Scientist: What is the target, and where does the binder sit?

Colleague: It is the heat-shock protein HtpX from Corynebacterium yudongzhengii, or possibly one domain of it. A 66-residue helical minibinder lies across its strands and neighbouring loops and helices.

Scientist: The target sequence is: MRDEERSNRRRKILFVCEHNTGRSQIASVIARHHAEDRALIRSVGPDPQPIGNAEIVNQLNERGYDTSLVYPKELTSRTIYESDYVVLIGGDELDGFRDNAAEEWHIDDPETMDADGVSKVIDDIDARVRNLLEQEGVLD

The starting binder is: QEFSEEEFFWEVENIYYKLTKEFGVNFNDLLLKFLENPELAKEFKKDKEKVEKKMRKLYEEELKKQ

Folding the sequences together gives this model.
Amino acid sequence: MRDEERSNRRRKILFVCEHNTGRSQIASVIARHHAEDRALIRSVGPDPQPIGNAEIVNQLNERGYDTSLVYPKELTSRTIYESDYVVLIGGDELDGFRDNAAEEWHIDDPETMDADGVSKVIDDIDARVRNLLEQEGVLD
Amino acid sequence: QEFSEEEFFWEVENIYYKLTKEFGVNFNDLLLKFLENPELAKEFKKDKEKVEKKMRKLYEEELKKQ
Repeated sequence: MRDEERSNRRRKILFVCEHNTGRSQIASVIARHHAEDRALIRSVGPDPQPIGNAEIVNQLNERGYDTSLVYPKELTSRTIYESDYVVLIGGDELDGFRDNAAEEWHIDDPETMDADGVSKVIDDIDARVRNLLEQEGVLD
Repeated sequence: QEFSEEEFFWEVENIYYKLTKEFGVNFNDLLLKFLENPELAKEFKKDKEKVEKKMRKLYEEELKKQ
């Protein structure tokens, strides 16, 4: 009873990027790690694609993150409707979702970046995620 | 409370993540089986804790096959 009520109260934080291959996956992996059971975290994209840049998953694993939930997920209107906090990560390609977004992060797609570029994108997203989780009261 | 299909995805992914963190093994095919399981989705609408216990049991059974 109490556990079910507590589960129903958890914030649902949704990260969105165009292809759900890099930016939103990175954000969700980092956010899930730090929020633990204090929030529910998902990532989606309007045009989900297979992940082609192995540096993304490899570097997340090297930093100690669990990547078991890294797979392409399609954004639906119900996914956004069910979310308590939506973060758009990218640029103009996501304009159609702006009215539902709490935040927009302008970050270049790491899919075509080398290892140094991927590392800098992860550092940038890490800082933004930690600030967001602190603001929402769910940071460890 | 009335639960949507989307709420099922949120909770199942969270439960699966906790299992992979606890046991250190990812069975990607098993996650998909949970997400696509209509009886699990039906039971979720009634009792979320029962779904978590069932997922753990099935996950542990998968571990024994290894």

What kind of evidence do we have?

Colleague: The structures are predictions, and every change in binding is computed from them rather than measured.

Scientist: Take W10F. Binder Trp10, in the first helix, rests against target Lys12, Ile13, Leu14, Leu40, Ile41 and Arg42.

Colleague: Predicted affinity is about the same, so the starting design remains the running best. Phe10 keeps all those partners except Leu14, and binder Phe9 now meets target Arg42. A smaller aromatic ring seems sufficient.

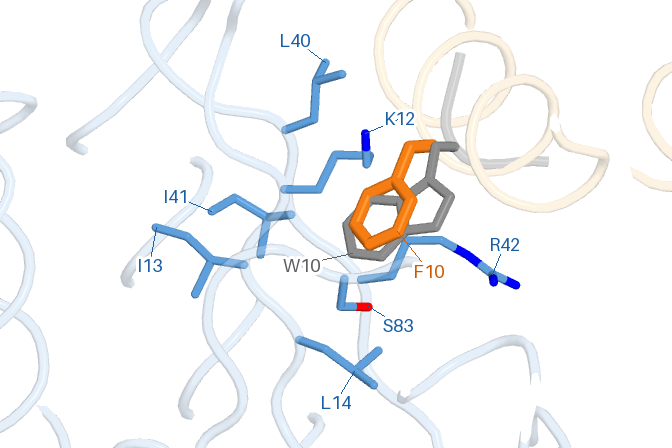
W10F is shown with the old side chain gray, the new one orange, and target residues including Lys12, Leu40 and Arg42 blue. Dashes in these pictures mark polar contacts in a single prediction; a bond that most other predictions lack is treated as absent in the text.

Scientist: What about W10F with N26T? Binder Asn26, in a loop, touches target Ser68.

Colleague: The pair has lower predicted affinity and is dropped. Thr26 still touches Ser68, and Phe10 sits as in the previous design. Since W10F alone is neutral, threonine is the likely cause, though the contacts don't show why.

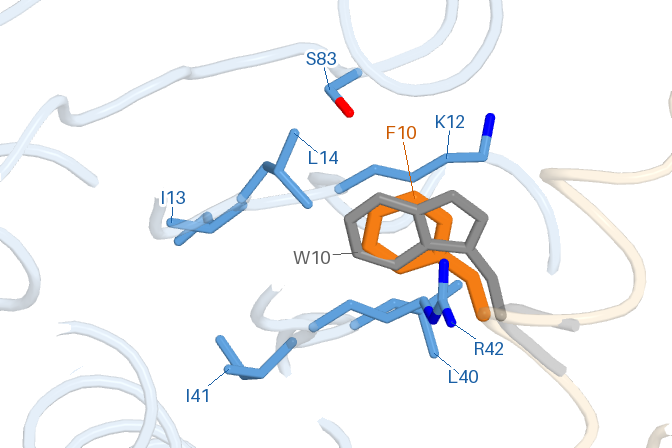
W10F is shown beside target Lys12, Leu14, Leu40 and Arg42.

Scientist: And F9L with E11R? Binder Phe9 grazes target Arg42, while Glu11 hydrogen-bonds to target Ser7 and forms a salt bridge with Arg10.

Colleague: Predicted affinity is lower. Leu9 remains marginal, while Arg11 loses both interactions and puts a positive charge beside target Arg10. Repulsion is plausible, but the two substitutions aren't separated.

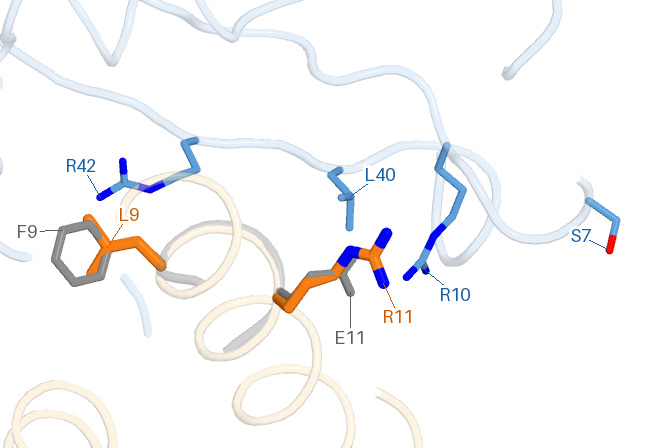
F9L and E11R appear with target Ser7, Arg10, Leu40 and Arg42.

Scientist: How does E13Y fare? Binder Glu13 lies against target Arg42 and Leu69, with a salt bridge to Arg42 and a hydrogen bond to Tyr71.

Colleague: Predicted affinity is far lower, and the binder can't be placed reliably. Tyrosine removes the negative charge and adds bulk, probably spoiling a closely fitted polar site.

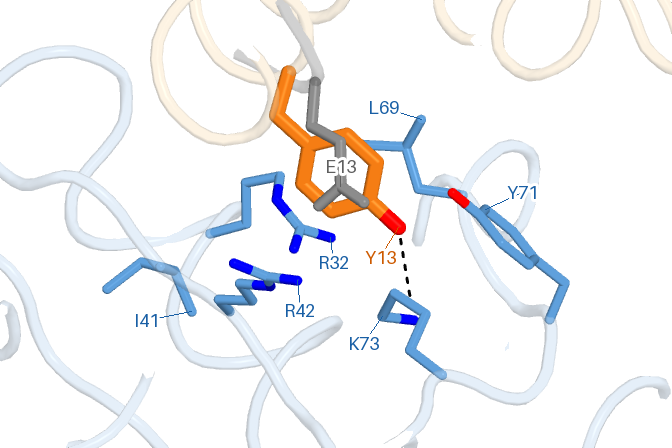
E13Y is drawn among target Arg42, Leu69 and Tyr71.

Scientist: Suppose E13Y comes with E7D. Binder Glu7 forms a salt bridge with target Lys12.

Colleague: Again, predicted affinity is far lower, with no dependable binding arrangement. E13Y does that alone, so we learn little about shortening Glu7.

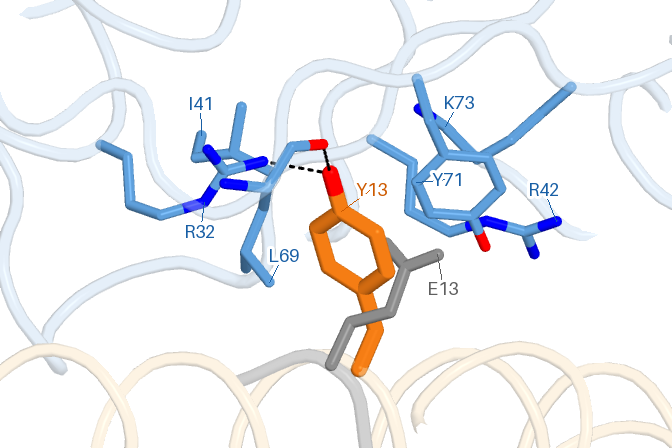
E13Y appears near target Arg32, Arg42, Leu69 and Tyr71.

Scientist: What does N26S do, where the binder's loop meets target Ser68?

Colleague: It lowers predicted affinity. Ser26 hardly reaches Ser68, although binder Tyr16 gains contact with target Leu69. Threonine keeps the Ser68 contact and also appears unfavorable, so asparagine may suit the loop's shape better than either.

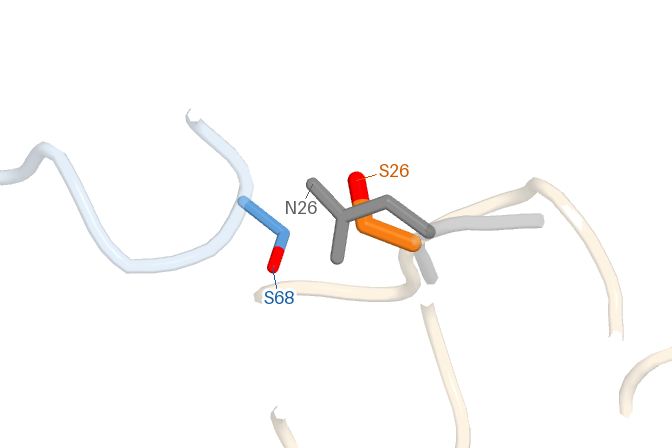
N26S is shown next to target Ser68.

Scientist: And E7M, replacing the binder glutamate that pairs with target Lys12?

Colleague: Predicted affinity is essentially unchanged, and the substitution isn't kept. Met7 lies against Lys12, so nonpolar contact may make up for the missing salt bridge.

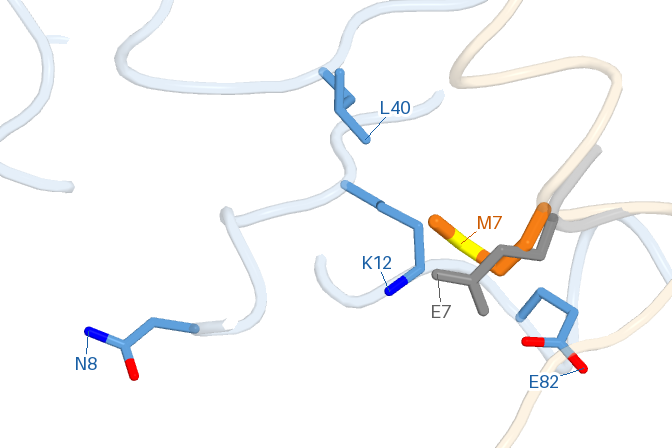
E7M is drawn with target Asn8, Lys12, Leu40 and Glu82.

Scientist: Consider Y17D. Binder Tyr17 leans on target Arg32, Asp66 and Leu69.

Colleague: That design has lower predicted affinity. Asp17 still touches Arg32 and Leu69, but brings its negative charge near Asp66, and binder Lys18 loses its salt bridge to target Asp37. Repulsion and loss of the ring may both contribute.

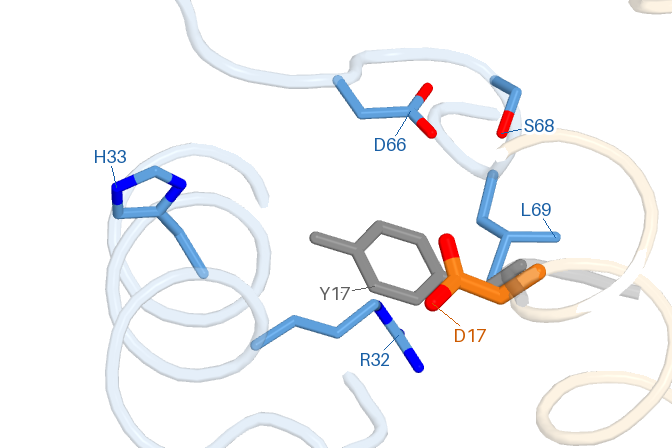
Y17D appears among target Arg32, Asp66 and Leu69.

Scientist: What about L35G? Leu35, in the binder's second helix, only brushes target Tyr71.

Colleague: Predicted affinity comes out lower. Gly35 has no consistent target contact, though binder Phe9 gains contact with target Arg42 and binder Asn26 hydrogen-bonds to the backbone of target Ser68. Those gains don't explain the decline; flexible glycine may destabilize the helix.

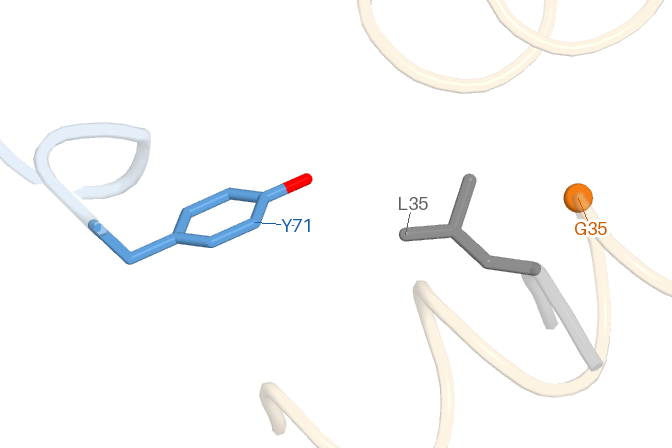
L35G is shown beside target Tyr71.

Scientist: And Y16L with E49Q? Binder Tyr16 skims target Ser68 and Leu69, while Glu49, in the fourth helix, sits near the similarly charged target Glu4.

Colleague: Predicted affinity is far lower, and the binder's placement becomes uncertain. The old contacts offer no explanation, and neither substitution can be singled out.

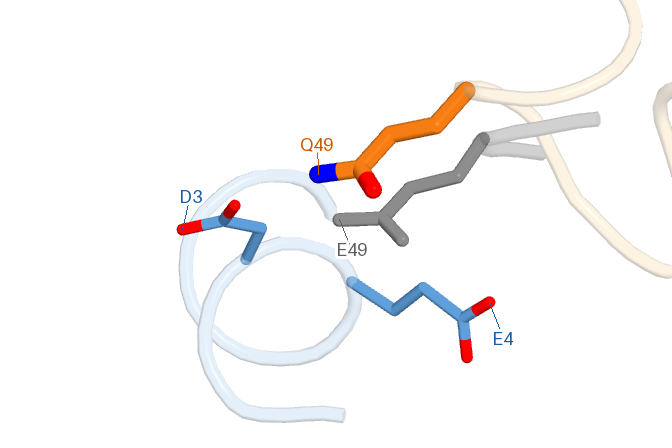
E49Q is overlaid on the earlier design's pose, near target Asp3 and Glu4.

Scientist: How about E13R with N14M? Binder Glu13 pairs with target Arg42, and Asn14 hydrogen-bonds to target Asp37 and touches Leu40.

Colleague: Together they give far lower predicted affinity and no trustworthy complex. Arg13 would plausibly repel Arg42, and methionine can't replace asparagine's hydrogen bond. Either or both could matter.

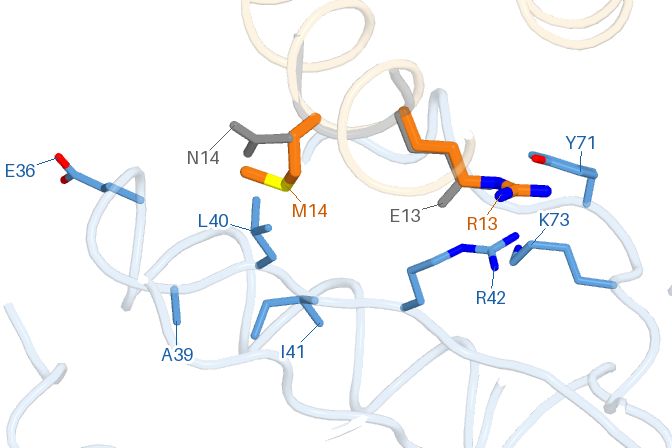
E13R and N14M are overlaid on the earlier design's pose, with target Leu40, Arg42 and Tyr71.

Scientist: What happens with N14H, at that same binder position facing target Asp37 and Leu40?

Colleague: Predicted affinity is higher, making this the running best. His14 hydrogen-bonds to target Arg10 and Asp37 and rests against Asp37 and Leu40. Its ring can both donate and accept hydrogen bonds, which apparently outweighs losing binder Lys18's salt bridge to Asp37.

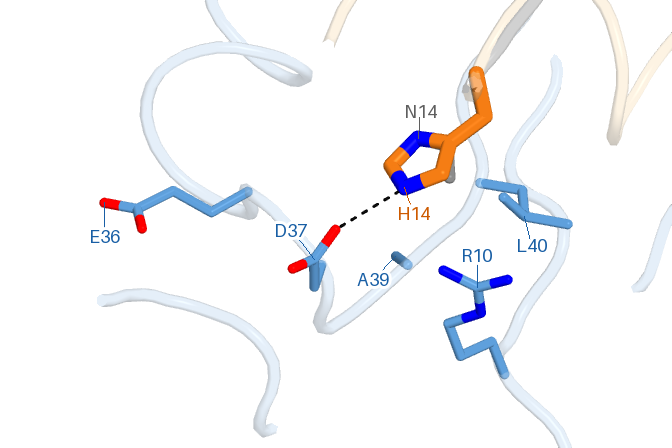
N14H is drawn with target Arg10, Asp37 and Leu40.

Scientist: On that background, what of W10F with N28Q? Binder Trp10 still covers the target's strands, and Asn28, in the second helix, has no regular partner.

Colleague: The pair gives higher predicted affinity, and both join N14H in the running best. Gln28 reaches target Tyr71, while Phe10 touches target Lys12, Leu40, Ile41 and Arg42. Binder Glu7, Phe9 and Glu11 gain packing against target Lys12, Arg42 and Leu40, respectively. W10F's earlier neutrality points toward Gln28, but the background differs, so the credit stays with the pair.

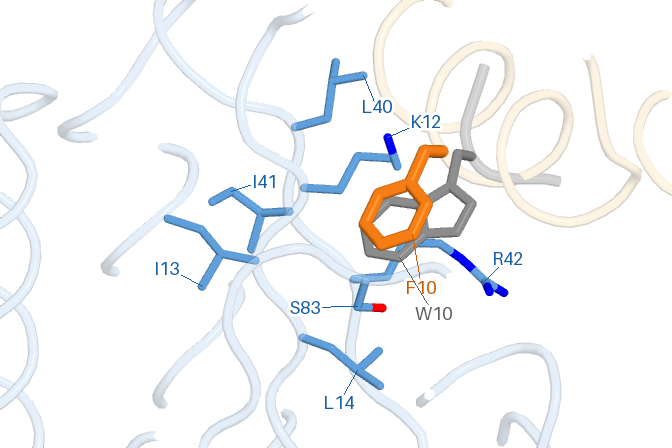
W10F appears against target Lys12, Leu40, Ile41 and Arg42.

Scientist: And Y16H with K48R? Binder Tyr16 grazes target Ser68 and Leu69, and binder Lys48 now sits near the positive target Arg10.

Colleague: Predicted affinity holds about level, so neither is kept. His16 settles against Leu69, and Arg48 brushes target Asn8. Binder Lys18 regains its salt bridge, but binder Thr20 loses hydrogen bonds to target Asp66 and Ser68. These and other shifts may cancel out.

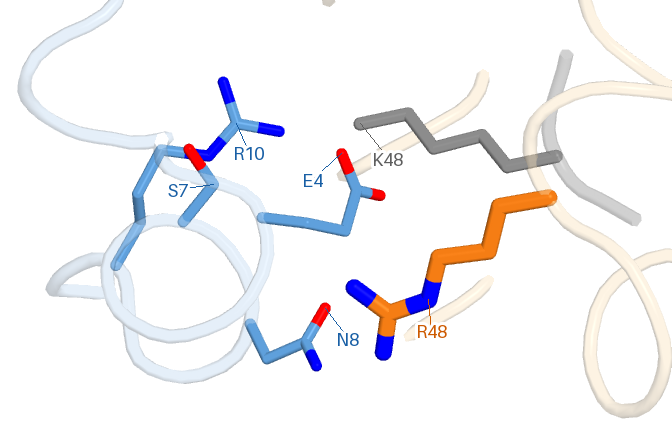
K48R is shown near target Glu4, Ser7, Asn8 and Arg10.

Scientist: What about E2A with E13F? Binder Glu2, in a loop, makes no lasting contact, while Glu13 engages target Arg42, Leu69 and Tyr71.

Colleague: Predicted affinity is far lower, with no convincing placement of the binder. Phenylalanine can make neither of Glu13's polar interactions. That fits the other designs replacing Glu13, although E2A's share is unknown.

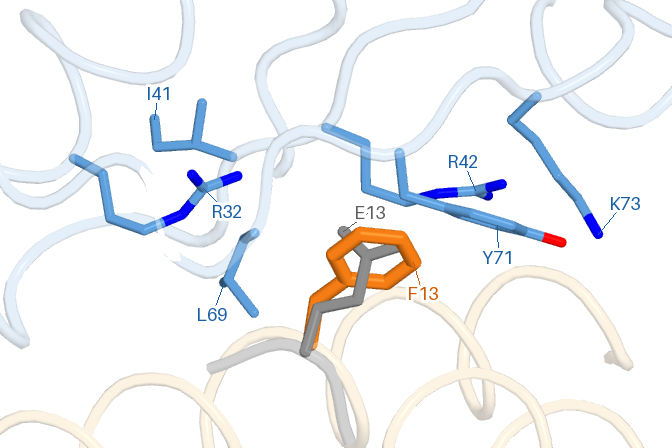
E13F is drawn among target Arg42, Leu69 and Tyr71.

Scientist: Take S4N. Binder Ser4, just before the first helix, hydrogen-bonds to target Glu82.

Colleague: There is little change in predicted affinity, and the running best stands. Asn4 keeps the hydrogen bond, suggesting either polar side chain serves. Binder Glu7 loses its salt bridge to target Lys12 at no evident cost.

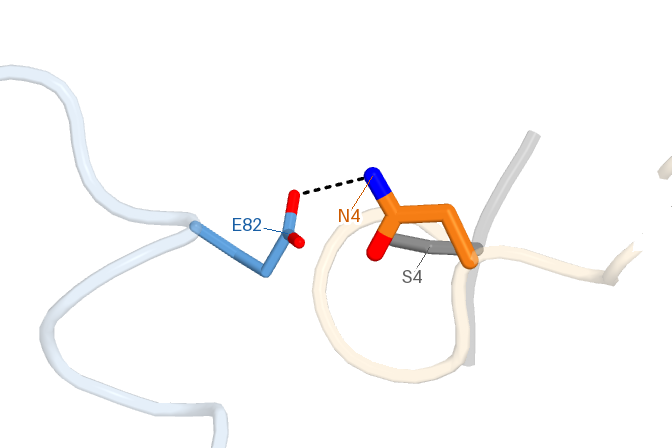
S4N appears beside target Glu82.

Scientist: How does L32F fare? In the running best, Leu32 of the binder's second helix touches target Tyr71.

Colleague: Predicted affinity is higher, and this becomes the running best. Phe32 also meets Tyr71, perhaps fitting better as one aromatic ring against another. Binder Lys18 regains its salt bridge to target Asp37, which may help, while binder Glu7 loses its packing against target Lys12.

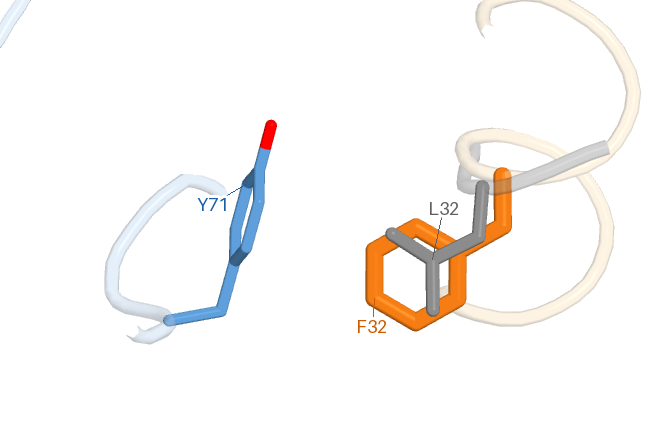
L32F is shown with target Tyr71.

Scientist: And F10L with E11K? Binder Phe10 covers target Lys12, Leu40, Ile41 and Arg42, while Glu11 pairs with target Arg10 and touches Leu40.

Colleague: This design has far lower predicted affinity, and its contacts are too uncertain to read. Leucine gives up the flat ring and lysine could repel Arg10, but their effects can't be told apart.

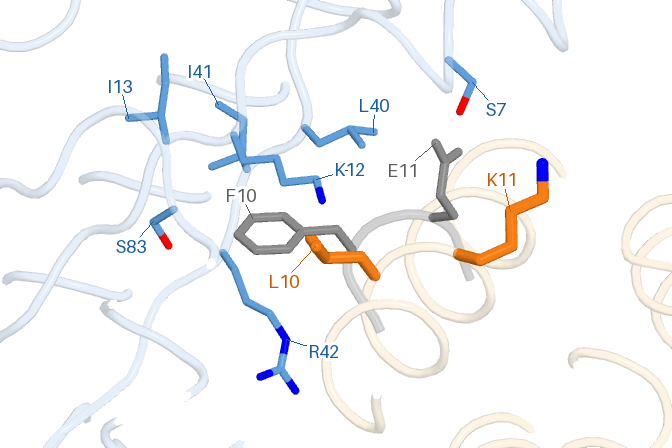
F10L and E11K appear with target Ser7, Lys12, Leu40 and Arg42.

Scientist: Which design is best overall?

Colleague: The one carrying W10F, N14H, N28Q and L32F. Its predicted affinity is far higher than the starting design's, and its interface is modelled with confidence.

Its sequence is: QEFSEEEFFFEVEHIYYKLTKEFGVNFQDLLFKFLENPELAKEFKKDKEKVEKKMRKLYEEELKKQ

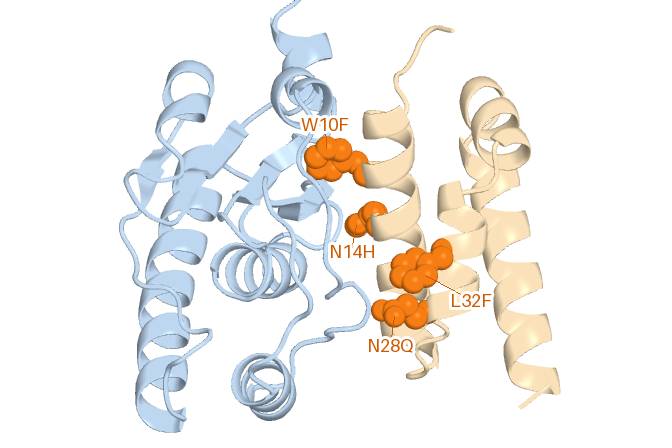
The whole final complex shows the target pale blue, the binder pale orange, and side chains that differ from the start as orange spheres.

Scientist: So what does this target want from a binder?

Colleague: The predictions favor a first helix that combines rings with well-placed acids. Binder position 10 takes tryptophan or phenylalanine over the target's strands. Glu13 faces target Arg42, and every design replacing it has far lower predicted affinity. Binder Glu11 complements target Arg10, and binder Glu6 also pairs with Arg42, though it is never varied. Histidine at binder position 14 links target Arg10 and Asp37, and tyrosine at 17 suits the surface by target Arg32 and Asp66.

Beyond that helix, they favor binder Asn26 beside target Ser68, and Phe32, alongside Leu31, against target Tyr71. Binder Gln28 is less certain, since it arrives in a pair and isn't among the final design's main contacts. Binder positions 4 and 7 tolerate some change.

They argue against an acid near target Asp66, glycine at binder position 35, and serine or threonine at 26. Positive charges facing target Arg10 or Arg42 also look unfavorable, though that evidence comes only from paired substitutions.